The target is a MerR family transcriptional regulator from Rhodococcus, possibly just one domain of it, and the binder is a nanobody. Every structure and outcome here reflects a model's prediction of the interface rather than an experiment.

Target sequence: MRVHHRVHPSAVCRIGQALRFYEQHGLINPARTSGGTRRYSDDDLLRLRRIAELIADGVNLTGIARVLDLEHLNMELASDNARLVEANSRLESDNARLRTD

Starting design: QVKLEESGGGSVQAGGSLRLSCAASGHIFGAGQWGWFRQVPGKEREGVARIVVILSRTWYADSVRDRFTISQDNAKNTVYLQMNSLKLEDTAIYYCTLLEPDENGNFGRYDVWGQGTQVTVSS

A model of the two together, with the target as the first chain:
Amino acid sequence: MRVHHRVHPSAVCRIGQALRFYEQHGLINPARTSGGTRRYSDDDLLRLRRIAELIADGVNLTGIARVLDLEHLNMELASDNARLVEANSRLESDNARLRTD
Amino acid sequence: QVKLEESGGGSVQAGGSLRLSCAASGHIFGAGQWGWFRQVPGKEREGVARIVVILSRTWYADSVRDRFTISQDNAKNTVYLQMNSLKLEDTAIYYCTLLEPDENGNFGRYDVWGQGTQVTVSS
Repeated sequence: MRVHHRVHPSAVCRIGQALRFYEQHGLINPARTSGGTRRYSDDDLLRLRRIAELIADGVNLTGIARVLDLEHLNMELASDNARLVEANSRLESDNARLRTD
Repeated sequence: QVKLEESGGGSVQAGGSLRLSCAASGHIFGAGQWGWFRQVPGKEREGVARIVVILSRTWYADSVRDRFTISQDNAKNTVYLQMNSLKLEDTAIYYCTLLEPDENGNFGRYDVWGQGTQVTVSS
């Protein structure tokens, strides 16, 4: 399958049976055009790549859904941690500046 | 019921090439993966190559990497194995398999298997 940066509806139709099956099982949730045609984002493409890796590892679709959910949560926690580290660094800098006054 | 039929086997001299084909009849979702396995009589089957139908992600056994290429044609429900630079140790019965999920998303305990095709490499 060739999936472009901007997914064209006709290209999606050629692989559509498998993608609809994954959608039915909650693994992807593509957007729709006003005409009802599925549109696949860059995030959808990343999910599909991950799904293919997990299929190759022998994970069933229910297990894949759980792995994707856990990976998403892990990314959110990492982002939150990075944000908190940045905020602490600013407060430390502000405190140092106030002490020199 | 899905059935698999292998073809393309035969005899070839070492260094030669063969192309195996495996066609599925019946309904397939295309949500799983194809595999090629081989078996020398008296030994266990070993995995040779796999291709995930979505995005064509491939895997190869180390013994065949860079010599064998797996590919698929989704319009024909067919998987291929191009075997180049064949060696004596490649002599085996080659089987194709298709791992598909059921309607609940579970891959079955039993993959669908073909009857096998003989590949014989001679010096």

Residues are numbered sequentially along each chain, not by an antibody scheme. The nanobody starts with all three binding loops on a mostly helical surface. In CDR1, His27 hydrogen-bonds to the target's Gln17, Phe29 and Ala31 lie against Phe21, and Gln33 bonds to the backbone of Ile55. CDR2 covers the target's Leu19, Tyr22 and a helical stretch from Leu48 to Ala56, with binder Arg57 forming a salt bridge to Glu53. CDR3 reaches the target's Phe21, His25, Ile55 and the loop around Asn60. Each trial is judged against the working design, the best one so far.

What happens with I28L and L55K?

The pair is predicted to be strongly deleterious, and no reliable pose emerges. Binder Ile28 in CDR1 only grazes the target's Gln17, while Leu55 in CDR2 rests on Leu48 and Arg49. Lysine would put a positive charge beside that arginine, a plausible cause, though the two replacements cannot be separated.

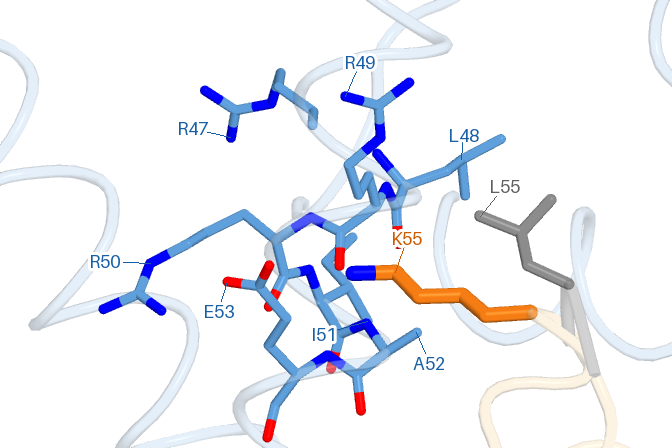
L55K is overlaid on the earlier pose near target Leu48 and Arg49, with the old side chain gray, the new one orange and target residues blue. Each close-up shows one of several predicted models, with close polar atoms joined by dashes; the text follows the consensus of the predictions, so the two can differ.

How do Q33F and V52I fare?

They are predicted to be very damaging, leaving the binding mode uncertain. Binder Gln33 hydrogen-bonds to the backbone of target Ile55, which a phenylalanine side chain cannot do. Val52 sits against the target's Ala52, Ile55 and Ala56, where extra bulk may not fit.

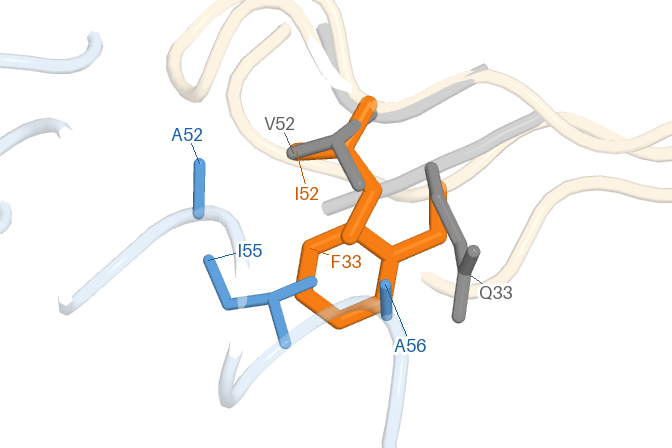
Q33F and V52I are overlaid on the earlier pose beside target Ala52, Ile55 and Ala56.

What about Q33I with E103D?

This trial is also predicted to be strongly deleterious, with no dependable pose. Isoleucine, like phenylalanine, gives up the bond to target Ile55. Binder Glu103 in CDR3 holds the target's His25 through its backbone, which aspartate retains, so suspicion falls more on position 33.

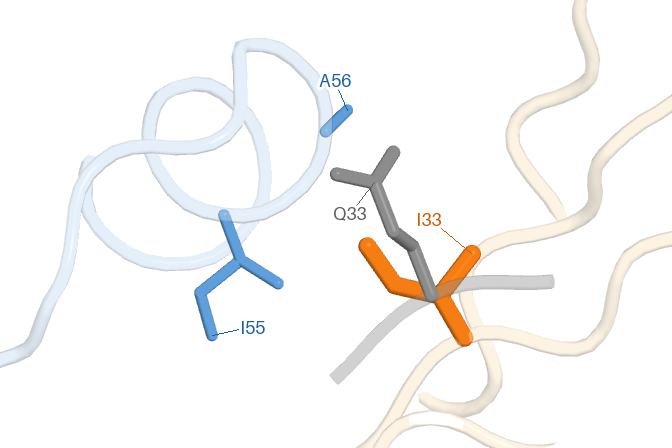
Q33I is shown with target Ile55 and Ala56.

What is the effect of I54L and E103L?

The effect is predicted to be severely damaging, and the nanobody cannot be placed with confidence. Binder Ile54 in CDR2 nestles among the target's Leu19, Tyr22 and Ala52. Leucine is equally hydrophobic but branches farther from the backbone, so shape may matter here. Losing the charge at position 103 could also contribute.

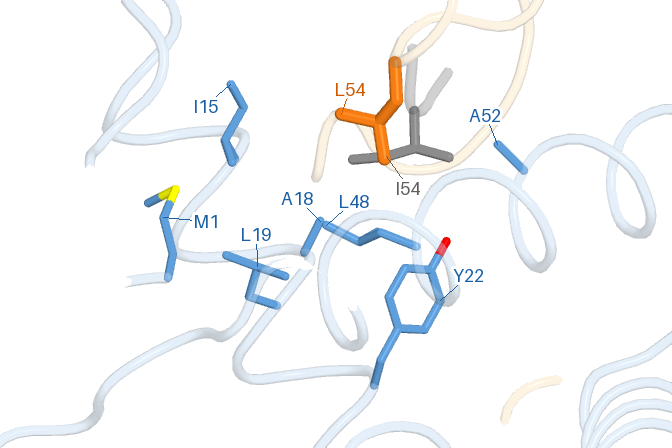
I54L is shown among target Leu19, Tyr22 and Ala52.

How does the design respond to L55R and G105K?

The combination is predicted to be highly deleterious and yields no trustworthy pose. Arginine at binder position 55 again brings positive charge toward target Arg49. Gly105 in CDR3 makes backbone hydrogen bonds to the target's His25 and Leu61, a close approach that may leave no room for a side chain.

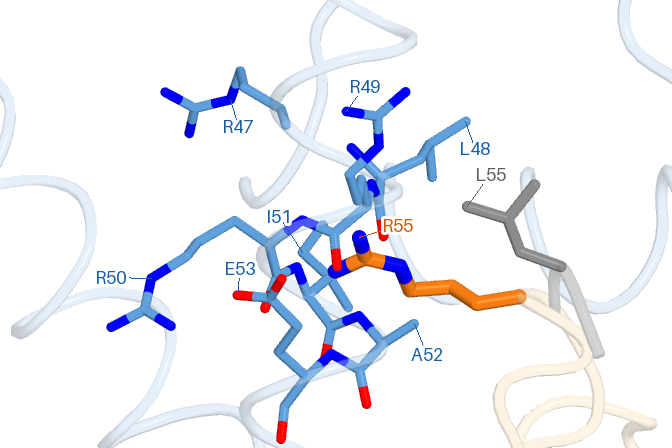
L55R is overlaid on the earlier pose near target Leu48 and Arg49.

What comes of I54E and P101A?

Together they are predicted to be very damaging, and the pose is left unresolved. Glutamate introduces a charge where binder Ile54 meets the largely nonpolar patch of target Leu19, Tyr22 and Ala52. Alanine removes the Pro101 ring, which lies on the target's Phe21 and probably stiffens CDR3.

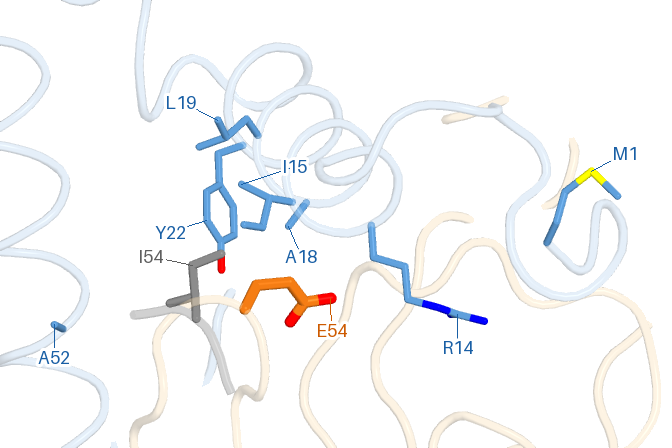
I54E is shown near target Leu19, Tyr22 and Ala52.

What do G32L and R50L do?

They are predicted to be strongly deleterious, with no settled binding mode. Binder Gly32 in CDR1 just brushes the target's Tyr22 and Ile55, and Arg50 in CDR2 brushes Ala56. Such light contacts do not explain the result, although replacing a glycine could distort its loop.

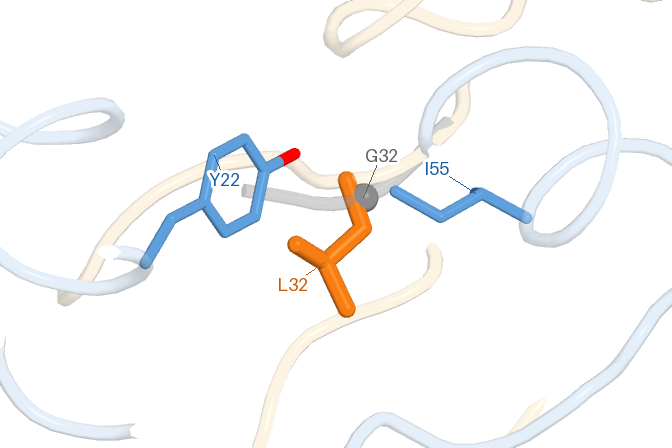
G32L is overlaid on the earlier pose beside target Tyr22 and Ile55.

Where do F29M and S56Y lead?

This pair is predicted to be neutral, so the working design stays. Binder Met29 keeps phenylalanine's contact with target Phe21, and adds packing and a backbone hydrogen bond to Gln17. Position 56 in CDR2 has no lasting contact as serine or tyrosine. Elsewhere, binder Ile54 gains contact with target Ala18, and Ala75 with His8, without any net advantage.

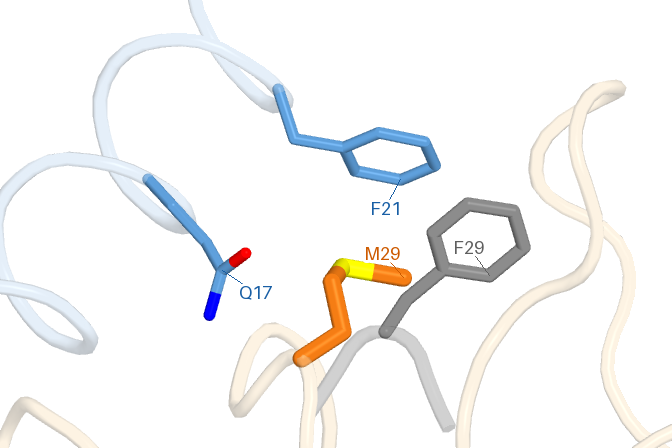
F29M is shown with target Gln17 and Phe21.

And F29R with G105R?

These are predicted to be deleterious. Binder Arg29 still lies against target Phe21, but Arg105 loses glycine's backbone bonds to His25 and Leu61 and only skims Asn60. The bond from binder Glu103 to His25 disappears too, which suggests that a long side chain at 105 displaces this part of CDR3.

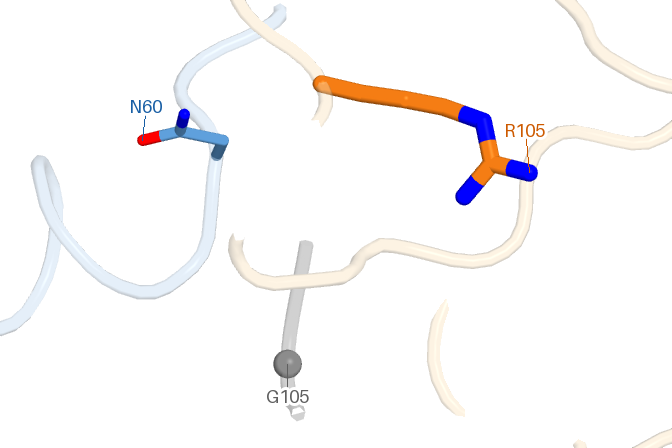
G105R is shown near target Asn60, with the old binder overlaid on the new pose.

How do F29L and I54V compare?

They are predicted to be beneficial, and both enter the working design. Binder Leu29 packs against the target's Phe21 and Gln17 and adds a backbone bond to Gln17. Val54 keeps Tyr22 while releasing Leu19 and Ala52. Methionine made the same contacts as Leu29 in a neutral trial, so those alone do not explain the gain. The smaller valine may let the loops settle better.

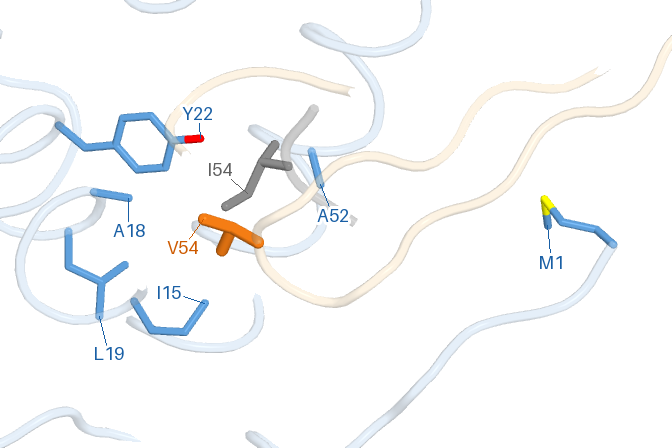
I54V is shown near target Leu19, Tyr22 and Ala52.

What follows from L29Y and P101S?

The result is predicted to be severely damaging, with no credible pose. In the working design, binder Leu29 and Pro101 both rest on target Phe21, and Pro101 now touches Leu61 as well. A bulkier ring at 29 and a small polar residue at 101 may disturb this cluster from both sides.

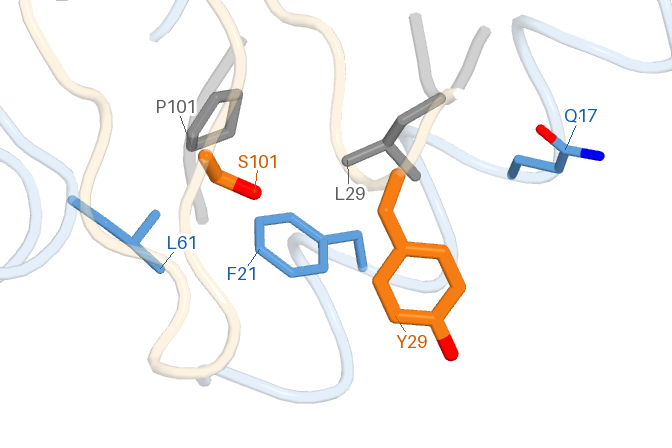
L29Y and P101S are shown with target Gln17, Phe21 and Leu61.

What if P101A is paired with D102E?

That pairing is predicted to be strongly deleterious, and the pose again becomes unreliable. Binder Asp102 hardly touches target Phe21, and glutamate preserves its charge. The lost proline, with its packing on Phe21 and Leu61, is the likelier cause.

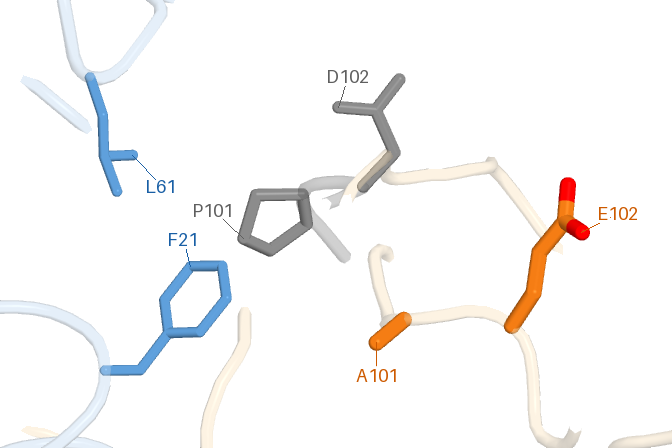
P101A and D102E are overlaid on the earlier pose near target Phe21 and Leu61.

How do L29W and G30F turn out?

They are predicted to be very damaging. Binder Trp29 still packs on the target's Gln17 and Phe21, but its backbone bonds to Ala18 instead of Gln17. Phe30 makes only glancing contact, as glycine did. Binder His27 and Ile28 both lose their hydrogen bonds to Gln17, suggesting that the added bulk shifts CDR1.

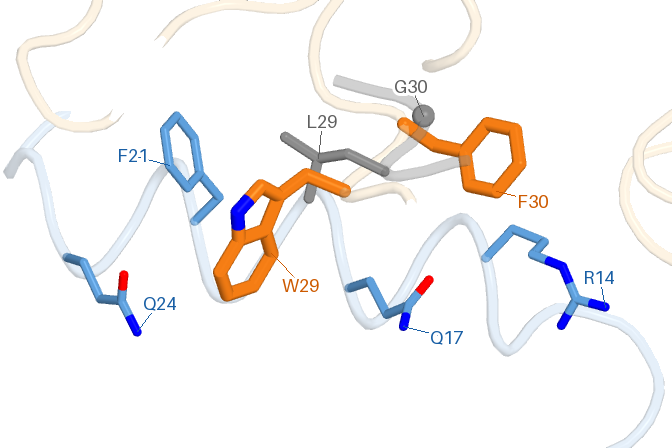
L29W and G30F are shown near target Gln17 and Phe21.

What happens with I28D and S56H?

This trial is predicted to be highly deleterious and gives no dependable pose. Binder Ile28 bonds to target Gln17 through its backbone, and Ser56 has no stable contact, so the contacts offer little explanation. Isoleucine may help maintain the shape of CDR1.

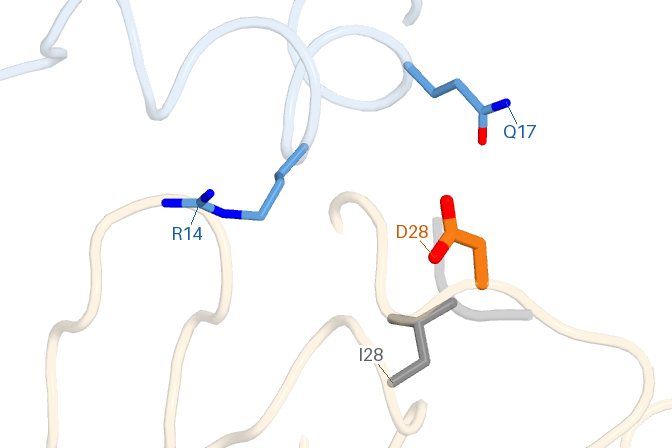
I28D is shown with target Arg14 and Gln17.

What is the outcome of L55M and S56E?

The two are predicted to be advantageous and join the working design. Binder Met55 stays on the target's Leu48 and Arg49, though it drops a contact that leucine had gained with Leu45. Glu56 has no persistent partner. A flexible, uncharged side chain and a nearby negative charge may suit this arginine-bearing helix, but the contacts do not show which matters.

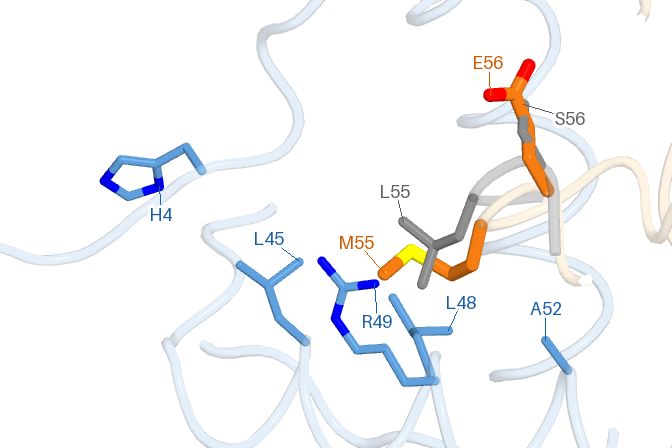
L55M and S56E are shown near target Leu45, Leu48 and Arg49.

How does the interface take V54D and N104H?

They are predicted to be strongly deleterious. Binder Asp54 leaves the target's Tyr22 to form a salt bridge with Arg14 and touch Ile15. Meanwhile, binder Met55 loses Arg49, and Arg57 loses its salt bridge to Glu53. His104 in CDR3 grazes His25 and Thr62 just as asparagine did. The new charge pair seems to come at the cost of pulling CDR2 out of place.

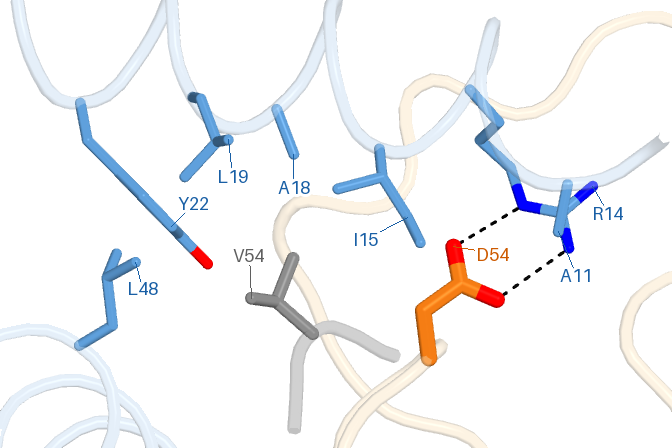
V54D is shown near target Arg14, Ile15 and Tyr22.

What about I28R and P101D?

The pair is predicted to be severely damaging, and no clear pose remains. Aspartate puts a charge where binder Pro101 meets the target's hydrophobic Phe21 and Leu61. Arginine replaces Ile28, whose backbone bonds to Gln17, and could be repelled by the target's nearby Arg14.

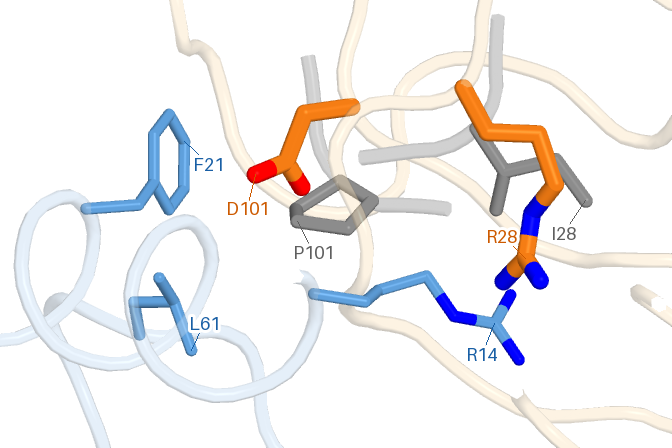
P101D and I28R are overlaid on the earlier pose near target Arg14, Phe21 and Leu61.

What do D102N and F107Y bring?

They are predicted to be deleterious. Binder position 102 skims target Phe21 both before and after. Phe107 in CDR3 packs against the target's Ile55, Val59, Asn60 and Leu61, whereas tyrosine keeps only Asn60. Its hydroxyl probably fits poorly in this hydrophobic spot.

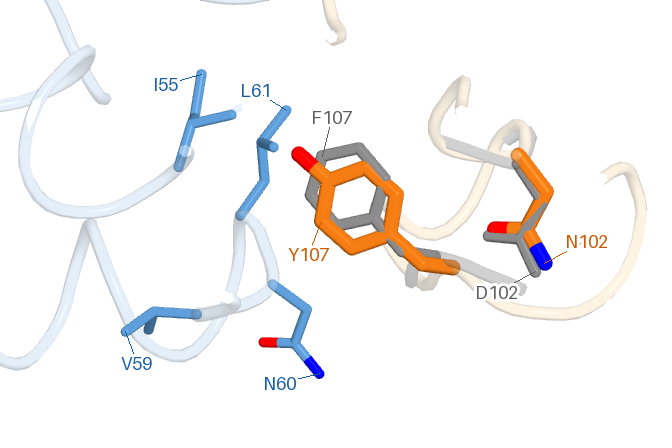
F107Y and D102N are shown near target Ile55, Val59, Asn60 and Leu61.

The best design overall carries F29L, I54V, L55M and S56E. Its interface is confidently modelled and predicted to be far better than the starting one.

Final design: QVKLEESGGGSVQAGGSLRLSCAASGHILGAGQWGWFRQVPGKEREGVARIVVVMERTWYADSVRDRFTISQDNAKNTVYLQMNSLKLEDTAIYYCTLLEPDENGNFGRYDVWGQGTQVTVSS

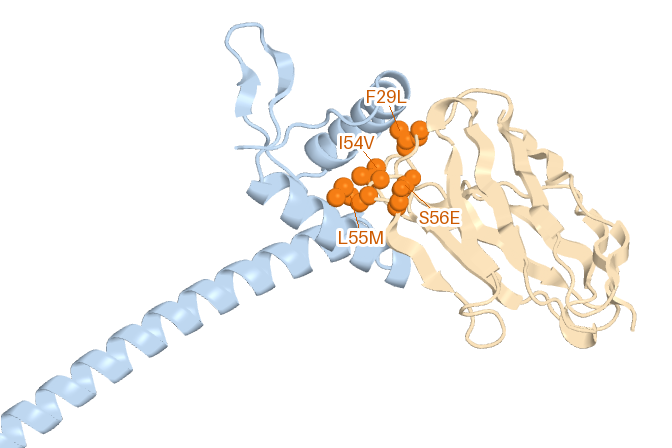
The final complex is shown with the target pale blue, the binder pale orange and the side chains that differ from the start as orange spheres.

What does this target want from a binder?

The predictions favor nonpolar side chains of the right size, though every replacement was tested in a pair, so individual preferences are inferences. Binder Leu29, Ala31 and Pro101 cover the target's Phe21, Val54 meets Tyr22, and Val52 and Phe107 lie on Ile55. Position 55 suits an uncharged residue such as methionine against Leu48 and Arg49, with glutamate acceptable beside it.

Polar anchors surround this packing. Binder His27 and the backbones of Ile28 and Leu29 hold the target's Gln17, Gln33 bonds to the Ile55 backbone, and Arg57 pairs with Glu53. In CDR3, the backbones of Glu103 and Gly105 hold His25 and Leu61. In the final model, binder Arg50 also bonds to the target's Ala56 backbone, Asn106 to Asn60, and the framework residues Asn74 and Asn77 to Arg14.

The predictions favor keeping binder Ile28, Gln33, Pro101, Phe107 and the glycines at 30, 32 and 105. They argue against positive charge at 55, negative charge at 54, tyrosine or tryptophan at 29, and any new contact that comes at the expense of established ones.